Nanobody mutations against a Flavobacteriaceae RNA-binding protein

The starting design is a 121-residue nanobody that sits on a mostly helical surface of its target, an RNA-binding protein from a Flavobacteriaceae bacterium. The target sequence may represent just one domain of that protein. All structures and binding outcomes here come from computation, not measurement.

Target sequence: MTKNYKIKKVSSVIKDIINQEQLIDGINNIKVINSWKKIVGKNIISYTTNMKFINGNLHIKLKSAPLRNELNFNKQNLLNEINEDLKEKIVKKIIFN

Starting design: QVQLVESGGGLVQAGGSLRLSCAASGRILSKENNGWFRQAPGKEREFVAVVFGSTGGTDYAHSVKGRFTISRDNAKNTVYLQMNSLKPEDTAVYYCAVSNNFLSILEFDYWGQGTQVTVSS

Folding the sequences together gives this model.
Amino acid sequence: MTKNYKIKKVSSVIKDIINQEQLIDGINNIKVINSWKKIVGKNIISYTTNMKFINGNLHIKLKSAPLRNELNFNKQNLLNEINEDLKEKIVKKIIFN
Amino acid sequence: QVQLVESGGGLVQAGGSLRLSCAASGRILSKENNGWFRQAPGKEREFVAVVFGSTGGTDYAHSVKGRFTISRDNAKNTVYLQMNSLKPEDTAVYYCAVSNNFLSILEFDYWGQGTQVTVSS
């Protein structure tokens, strides 16, 4: 009974840790997308055809090549602005397609 | 104290040309996004053209592409809009705007008073 109880408790703790990490990843996805929208404003959002955040990478697709080139030139400044808005370094890289 | 002053508007016949100027004081235009917007009576203000501060790339609204050209003269701290093949639907008040390139991407912080362009048929 004592051995089996300890083994079951450790397994339950591991499952709780995994579930918490999945929830945190989902929350971070929402936070990152909302921070991007806040920082770049309505005009850039209207040019955005696709946006996703996966494994620390923020992928942005724009329907204007000149705008994409301008944002890509400034991507480190944008990255810093997003992570400062989030108050933690959640975004590792911004990728413009 | 930033001021943007548009000039070059007026009355022109359809098919004609105008060149708008936007002179800036209290701010250097060469590293910032410089844009033109317009507002026709009873309509919302709409984007016309932009020259980007970092790359110098330009972009245009579909309705003016091929007819309008934005340019910048850094020595004069002035941005221009060359408008060719003008149509009655180009009639509007035209506004110059400036934004901070890396903090306010395409969120224009400073606006001029506007210049009227009227295109008669």

Residues are numbered sequentially along each chain, not by an antibody numbering scheme. In the binder's CDR2 loop, F52 rests on target P66, L67 and E70. Binder S54 and T55 hydrogen-bond to target E70 and lie against F73, with S54 also bonding to target N74. Binder D59 forms a hydrogen bond with target S64.

In the binder's CDR3 loop, F102 lies against target N77, and I105 against target I44 and L71. Binder L106 contacts target N43, I44 and L67 and bonds to N43 through its backbone, while binder E107 bonds to the backbone of target K42.

Each trial mutates the binder and is compared with the reference, meaning the best design so far.

Trial 1. What happens when D59F puts an aromatic ring in place of a CDR2 aspartate? Result: The mutation is computed to be unfavorable. The ring finds target Y47 but cannot supply the hydrogen bond that aspartate makes to target S64. Elsewhere, binder F52 loses target P66, and binder S54 loses its backbone bond to target E70 and its bond to N74. The new packing apparently does not repay this disturbance of the loop.

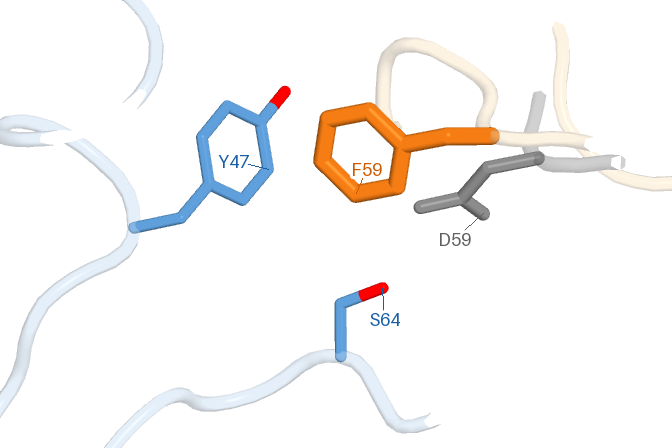
D59F near target Y47 and S64, with the old side chain in gray, the new one in orange and target residues in blue. Throughout, dashed lines are the polar contacts of just the one model drawn; the text goes by what most predictions agree on, which may be fewer bonds.

Trial 2. How does the design respond to F52I, which puts a branched aliphatic side chain in CDR2? Result: The variant is expected to be a much weaker binder. Phenylalanine covers target P66, L67 and E70, whereas with isoleucine the complex cannot be modelled reliably. Hydrophobicity alone seems insufficient here, and the broad, flat shape of the ring probably matters.

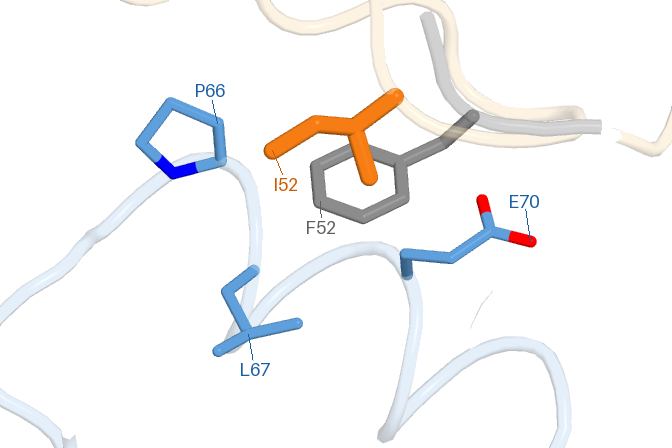
F52I with target P66, L67 and E70.

Trial 3. What is the effect of T58V, exchanging a hydroxyl for a methyl group in CDR2? Result: The change is computed to be about neutral. Either residue only grazes target P66, so the hydroxyl has no evident interface role to lose. Binder I105 gains contact with target E70 while binder L106 loses target L67, and the reference stays.

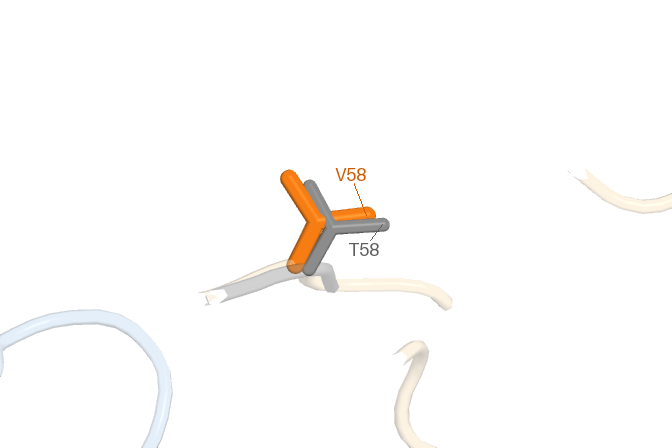
T58V, with no target residue near enough to draw.

Trial 4. How does the polar amide of F52Q compare with the original ring? Result: This substitution is computed to be strongly unfavorable. The phenylalanine's contacts with target P66, L67 and E70 give way to a complex with no dependable placement. A flexible, polar side chain is plausibly a poor cover for the nonpolar surfaces of proline and leucine.

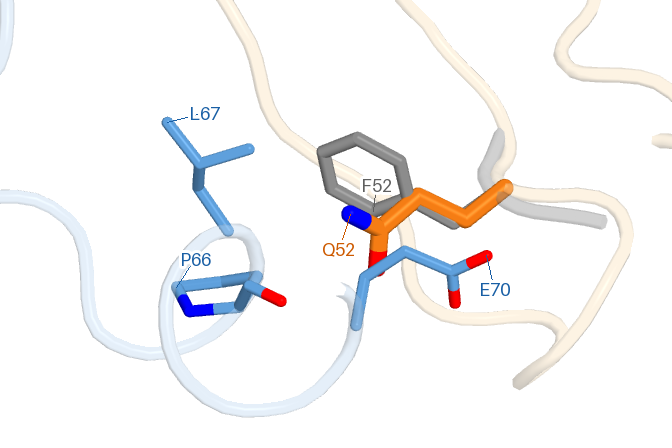
F52Q, overlaid on the earlier design's pose, with target P66, L67 and E70.

Trial 5. What does L29I, a swap between isomers in CDR1, do? Result: Predicted binding is essentially unchanged. Neither side chain keeps up any contact with the target, which is consistent with the lack of effect. The mutation is not kept.

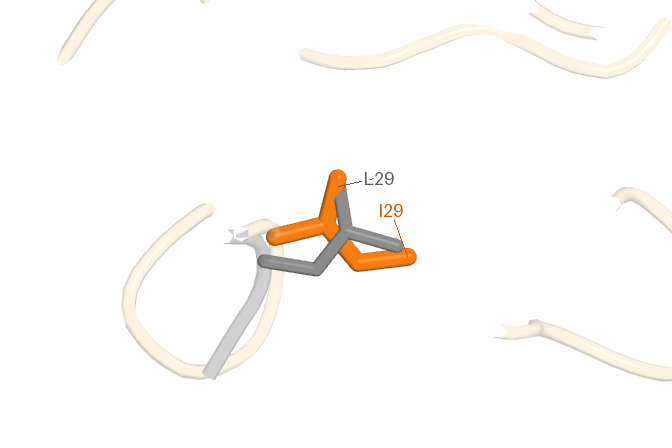
L29I, with no target residue within drawing range.

Trial 6. What follows from T55Y + D59L, which alters two small polar residues in CDR2? Result: The pair is expected to give a far weaker binder. In the reference, T55 bonds to target E70 and fits against E70 and F73, while D59 bonds to target S64. The variant has no trustworthy modelled position on the target. Tyrosine may crowd its site, and leucine has no side-chain hydrogen-bonding group, but the trial cannot apportion the blame.

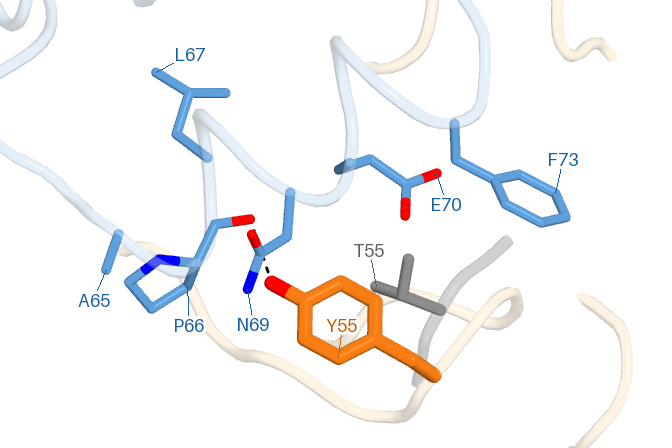
T55Y among target A65, P66, L67, N69, E70 and F73.

Trial 7. What happens when F102Q replaces a CDR3 ring with an amide? Result: The mutation is computed to be favorable. Phenylalanine presses on target N77, whereas glutamine only brushes target N74 and N77. The new contacts appear further along the loop, where binder L103 reaches target I39, binder S104 reaches target V40, and binder I105 reaches target L67. A smaller, polar residue beside these asparagines may let CDR3 settle onto the hydrophobic surface nearby. The F102Q design becomes the reference.

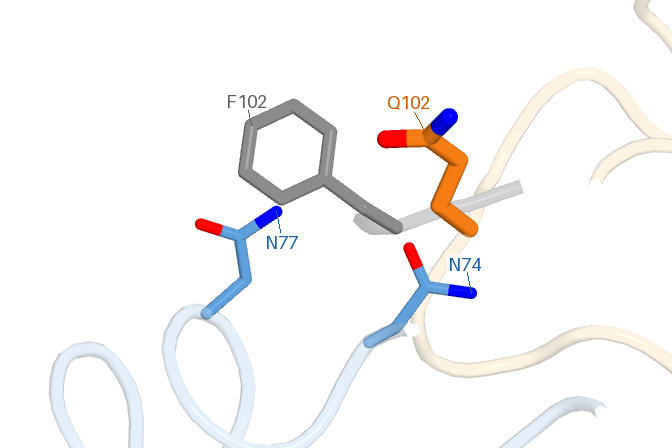
F102Q beside target N74 and N77.

Trial 8. How does F52L + Q102W fare, with a leucine in CDR2 and a tryptophan in CDR3? Result: A weaker binder is expected. Leucine preserves the contacts with target P66, L67 and E70, and tryptophan lies more fully against target N74 and N77 than glutamine does. However, binder L103 loses target N77, binder S104 loses target V40, and binder I105 loses target L67. This fits the idea that a large ring at binder position 102 displaces its neighbors, although neither mutation is tested alone.

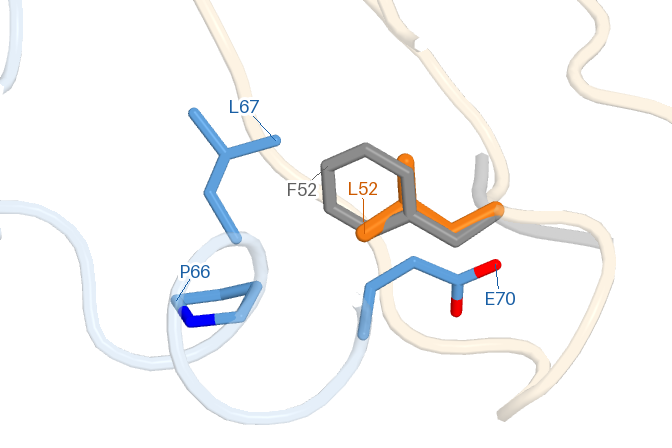
F52L with target P66, L67 and E70.

Trial 9. What does Q102H, with its small polar ring, change? Result: The variant is expected to bind about as well as the reference. Like glutamine, histidine only skims target N74 and N77. Binder L103 trades target I39 for N74, binder S104 loses target V40, and binder L106 loses target I44. Since these losses carry no clear penalty, the polarity or modest size of residue 102 may matter more than any one neighboring contact. Glutamine stays.

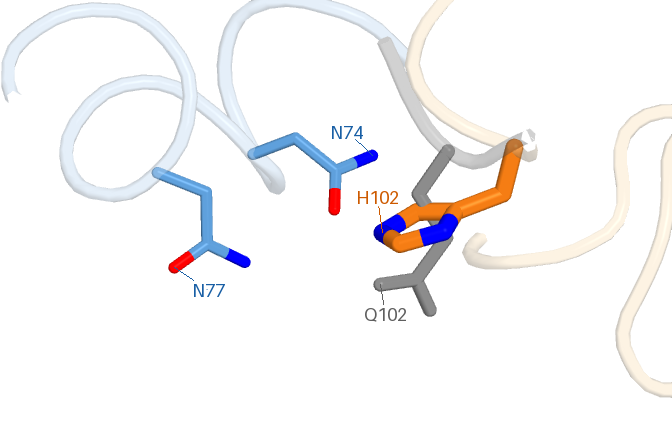
Q102H beside target N74 and N77.

Trial 10. What comes of S104Y, which enlarges a CDR3 side chain? Result: It is computed to be unfavorable. Serine sits against target V40, while tyrosine contacts target I39 instead. Binder L103 loses its own contact with I39, binder I105 loses target L67, and binder E107 loses a hydrogen bond to the backbone of target N43. The rigid ring may take its neighbor's place and shift the loop.

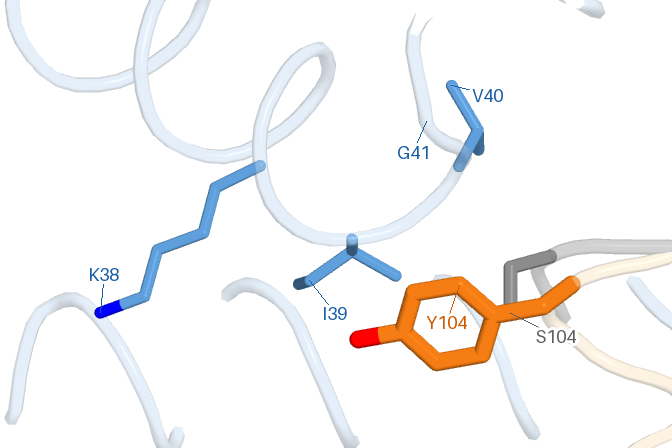
S104Y next to target K38, I39, V40 and G41.

Trial 11. How does S54K, a positive charge near target E70, affect the design? Result: The lysine variant is expected to be a weaker binder. It keeps the backbone bond to target E70 and lies along E70 and F73, but serine's side-chain bonds to E70 and N74 disappear, and no salt bridge replaces them. Binder Q102 gains a backbone bond to target N74. The contacts do not settle the cause, though a charged, flexible side chain may be poorly suited to the spot beside F73.

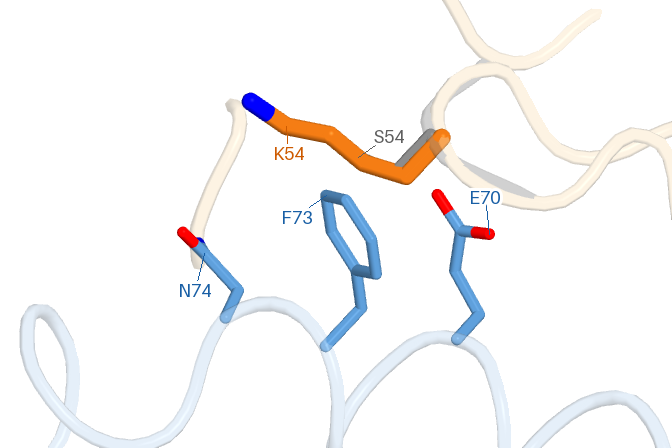
S54K with target E70, F73 and N74.

Trial 12. What is the outcome of T58Y, placing a large aromatic residue at the edge of the CDR2 interface? Result: The change is computed to be unfavorable. Tyrosine, like threonine, makes only marginal contact with target P66, so the contacts do not explain the drop.

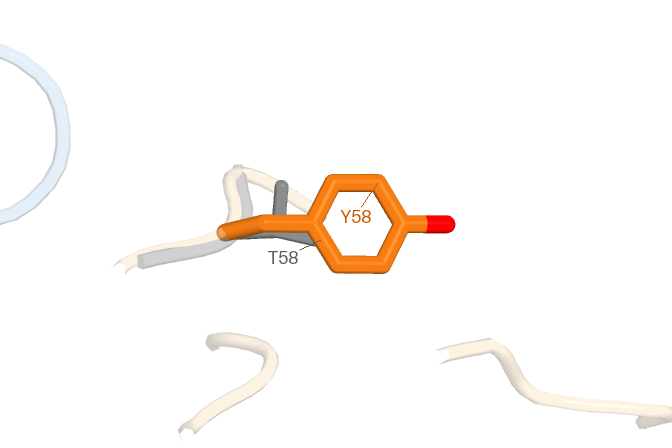
T58Y, with no target residue close enough to show.

Trial 13. What does T55S, the removal of one methyl group in CDR2, do? Result: The design is expected to be a weaker binder. Serine retains the backbone and side-chain hydrogen bonds to target E70 and the contact with F73, but it no longer packs against E70. Binder D59 gains contact with target P66. Threonine's methyl group probably contributes a close fit or helps hold the hydroxyl in position.

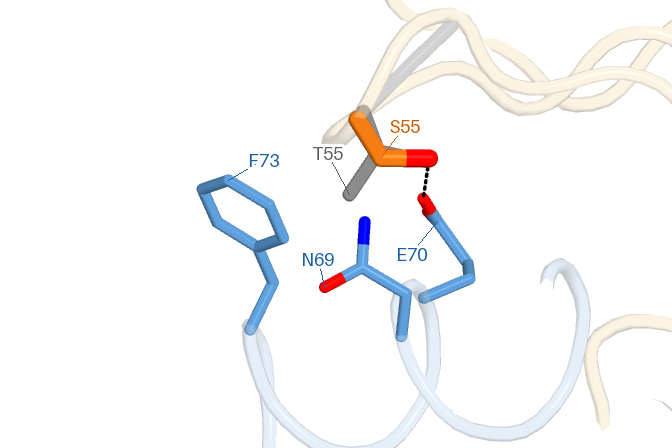
T55S with target N69, E70 and F73.

Trial 14. How does the same substitution behave at another CDR2 position, as T58S? Result: Here it is computed to make little difference. Both side chains have only glancing contact with target P66, so this methyl group appears to have no packing role. Threonine is retained.

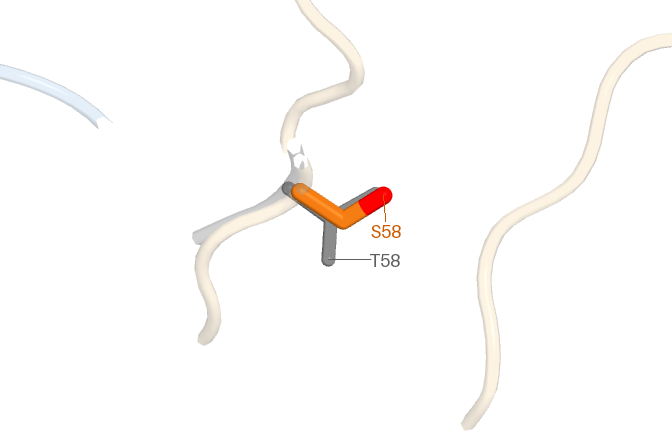
T58S, with no target residue in range to be drawn.

Trial 15. What happens with S54L + S104K, which changes a serine in each of CDR2 and CDR3? Result: The combination is expected to be a stronger binder. L54 gives up serine's side-chain hydrogen bonds but keeps the backbone bond to target E70 and nestles against E70, F73 and N74. K104 extends the contact with target V40 to I39 and G41. Binder D59 gains target P66 and binder Q102 gains a backbone bond to target N74, while binder L103 loses target N77 and binder E107 loses hydrogen bonds to target N43. Broader packing may outweigh the lost bonds, but this trial cannot credit either mutation alone. Both enter the reference.

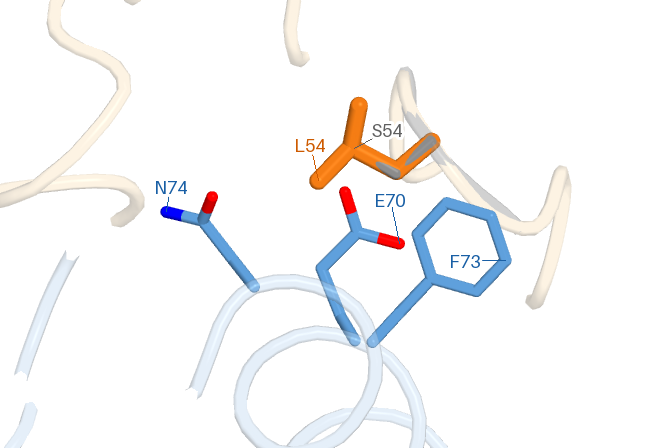
S54L with target E70, F73 and N74.

Trial 16. What is the effect of N33T in CDR1? Result: The mutation is computed to be favorable. Asparagine just reaches target E70, threonine makes no lasting target contact, and binder I105 loses target L71. These changes do not account for the gain, which might arise within the nanobody itself. T33 is carried forward in the new reference.

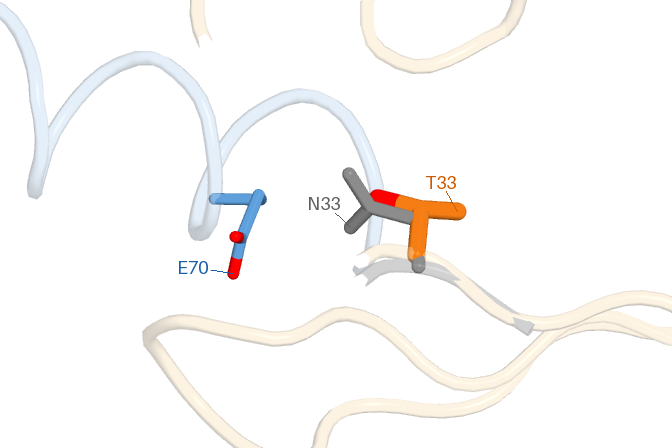
N33T near target E70.

Trial 17. How does the design take T58K, which adds a positive charge to CDR2? Result: No appreciable change in binding is predicted. Lysine remains at the fringe of target P66, as threonine does, and finds no partner for its charge. The reference is unchanged.

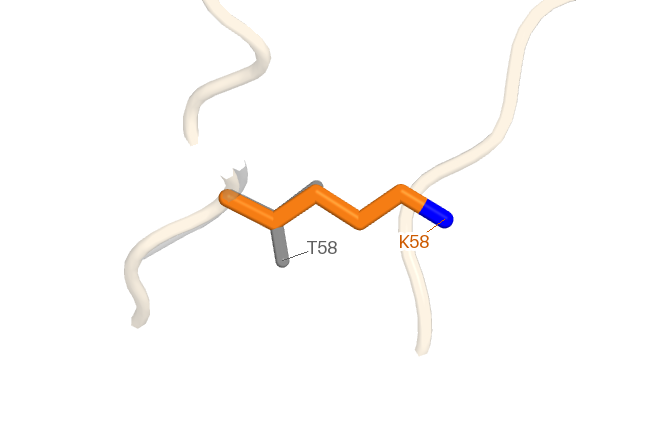
T58K, with no target residue close enough to include.

Trial 18. What does K104S, a return to the original CDR3 serine, reveal? Result: The reversion is computed to be roughly neutral. In the current reference, lysine bonds to the backbone of target K38 and lies across I39, V40 and G41. Serine touches only V40, but binder L103 gains target N77 and L78, which may compensate. Lysine therefore looks dispensable in this setting, suggesting that S54L supplies most of the gain in trial 15. The reference keeps K104.

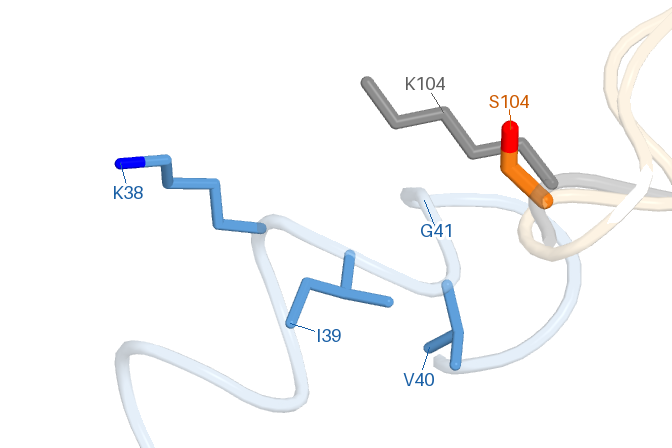
K104S next to target K38, I39, V40 and G41.

The best design overall is that of trial 16, carrying N33T + S54L + F102Q + S104K. It is expected to be a much stronger binder than the starting design, and its interface is modelled with confidence.

Final design: QVQLVESGGGLVQAGGSLRLSCAASGRILSKETNGWFRQAPGKEREFVAVVFGLTGGTDYAHSVKGRFTISRDNAKNTVYLQMNSLKPEDTAVYYCAVSNNQLKILEFDYWGQGTQVTVSS

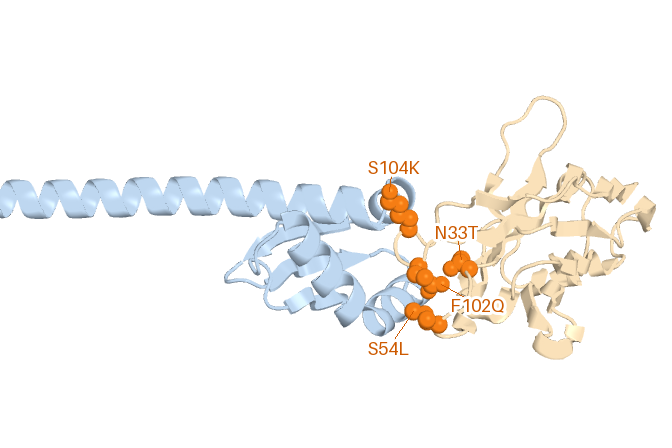
The whole final complex, with the target in pale blue, the binder in pale orange and the side chains that differ from the start as orange spheres.

For this target, the predictions favor a CDR2 fitted closely around the helix running from target P66 to N74. They favor phenylalanine at binder position 52 to cover target P66, L67 and E70, and leucine at 54 against target E70, F73 and N74. Threonine at binder position 55 provides both hydrogen bonding and packing to target E70, and aspartate at 59 supplies the bond to target S64.

In CDR3, they favor a moderately sized polar residue, glutamine or histidine, at binder position 102, and either lysine or serine at 104. In the final model, binder L103, I105 and L106 provide nonpolar contacts that include target I39, I44, Y47 and L67, while binder E107 hydrogen-bonds to target K42 and N43. These four positions are never mutated, so their preferences remain untested. Away from the main contacts, threonine is preferred to asparagine at binder position 33, and position 58 accepts threonine, valine, serine or lysine.

The predictions argue most strongly against isoleucine or glutamine at binder position 52 and against T55Y + D59L. They also disfavor lysine at 54, serine at 55, and large aromatic side chains at 58, 59, 102 and 104.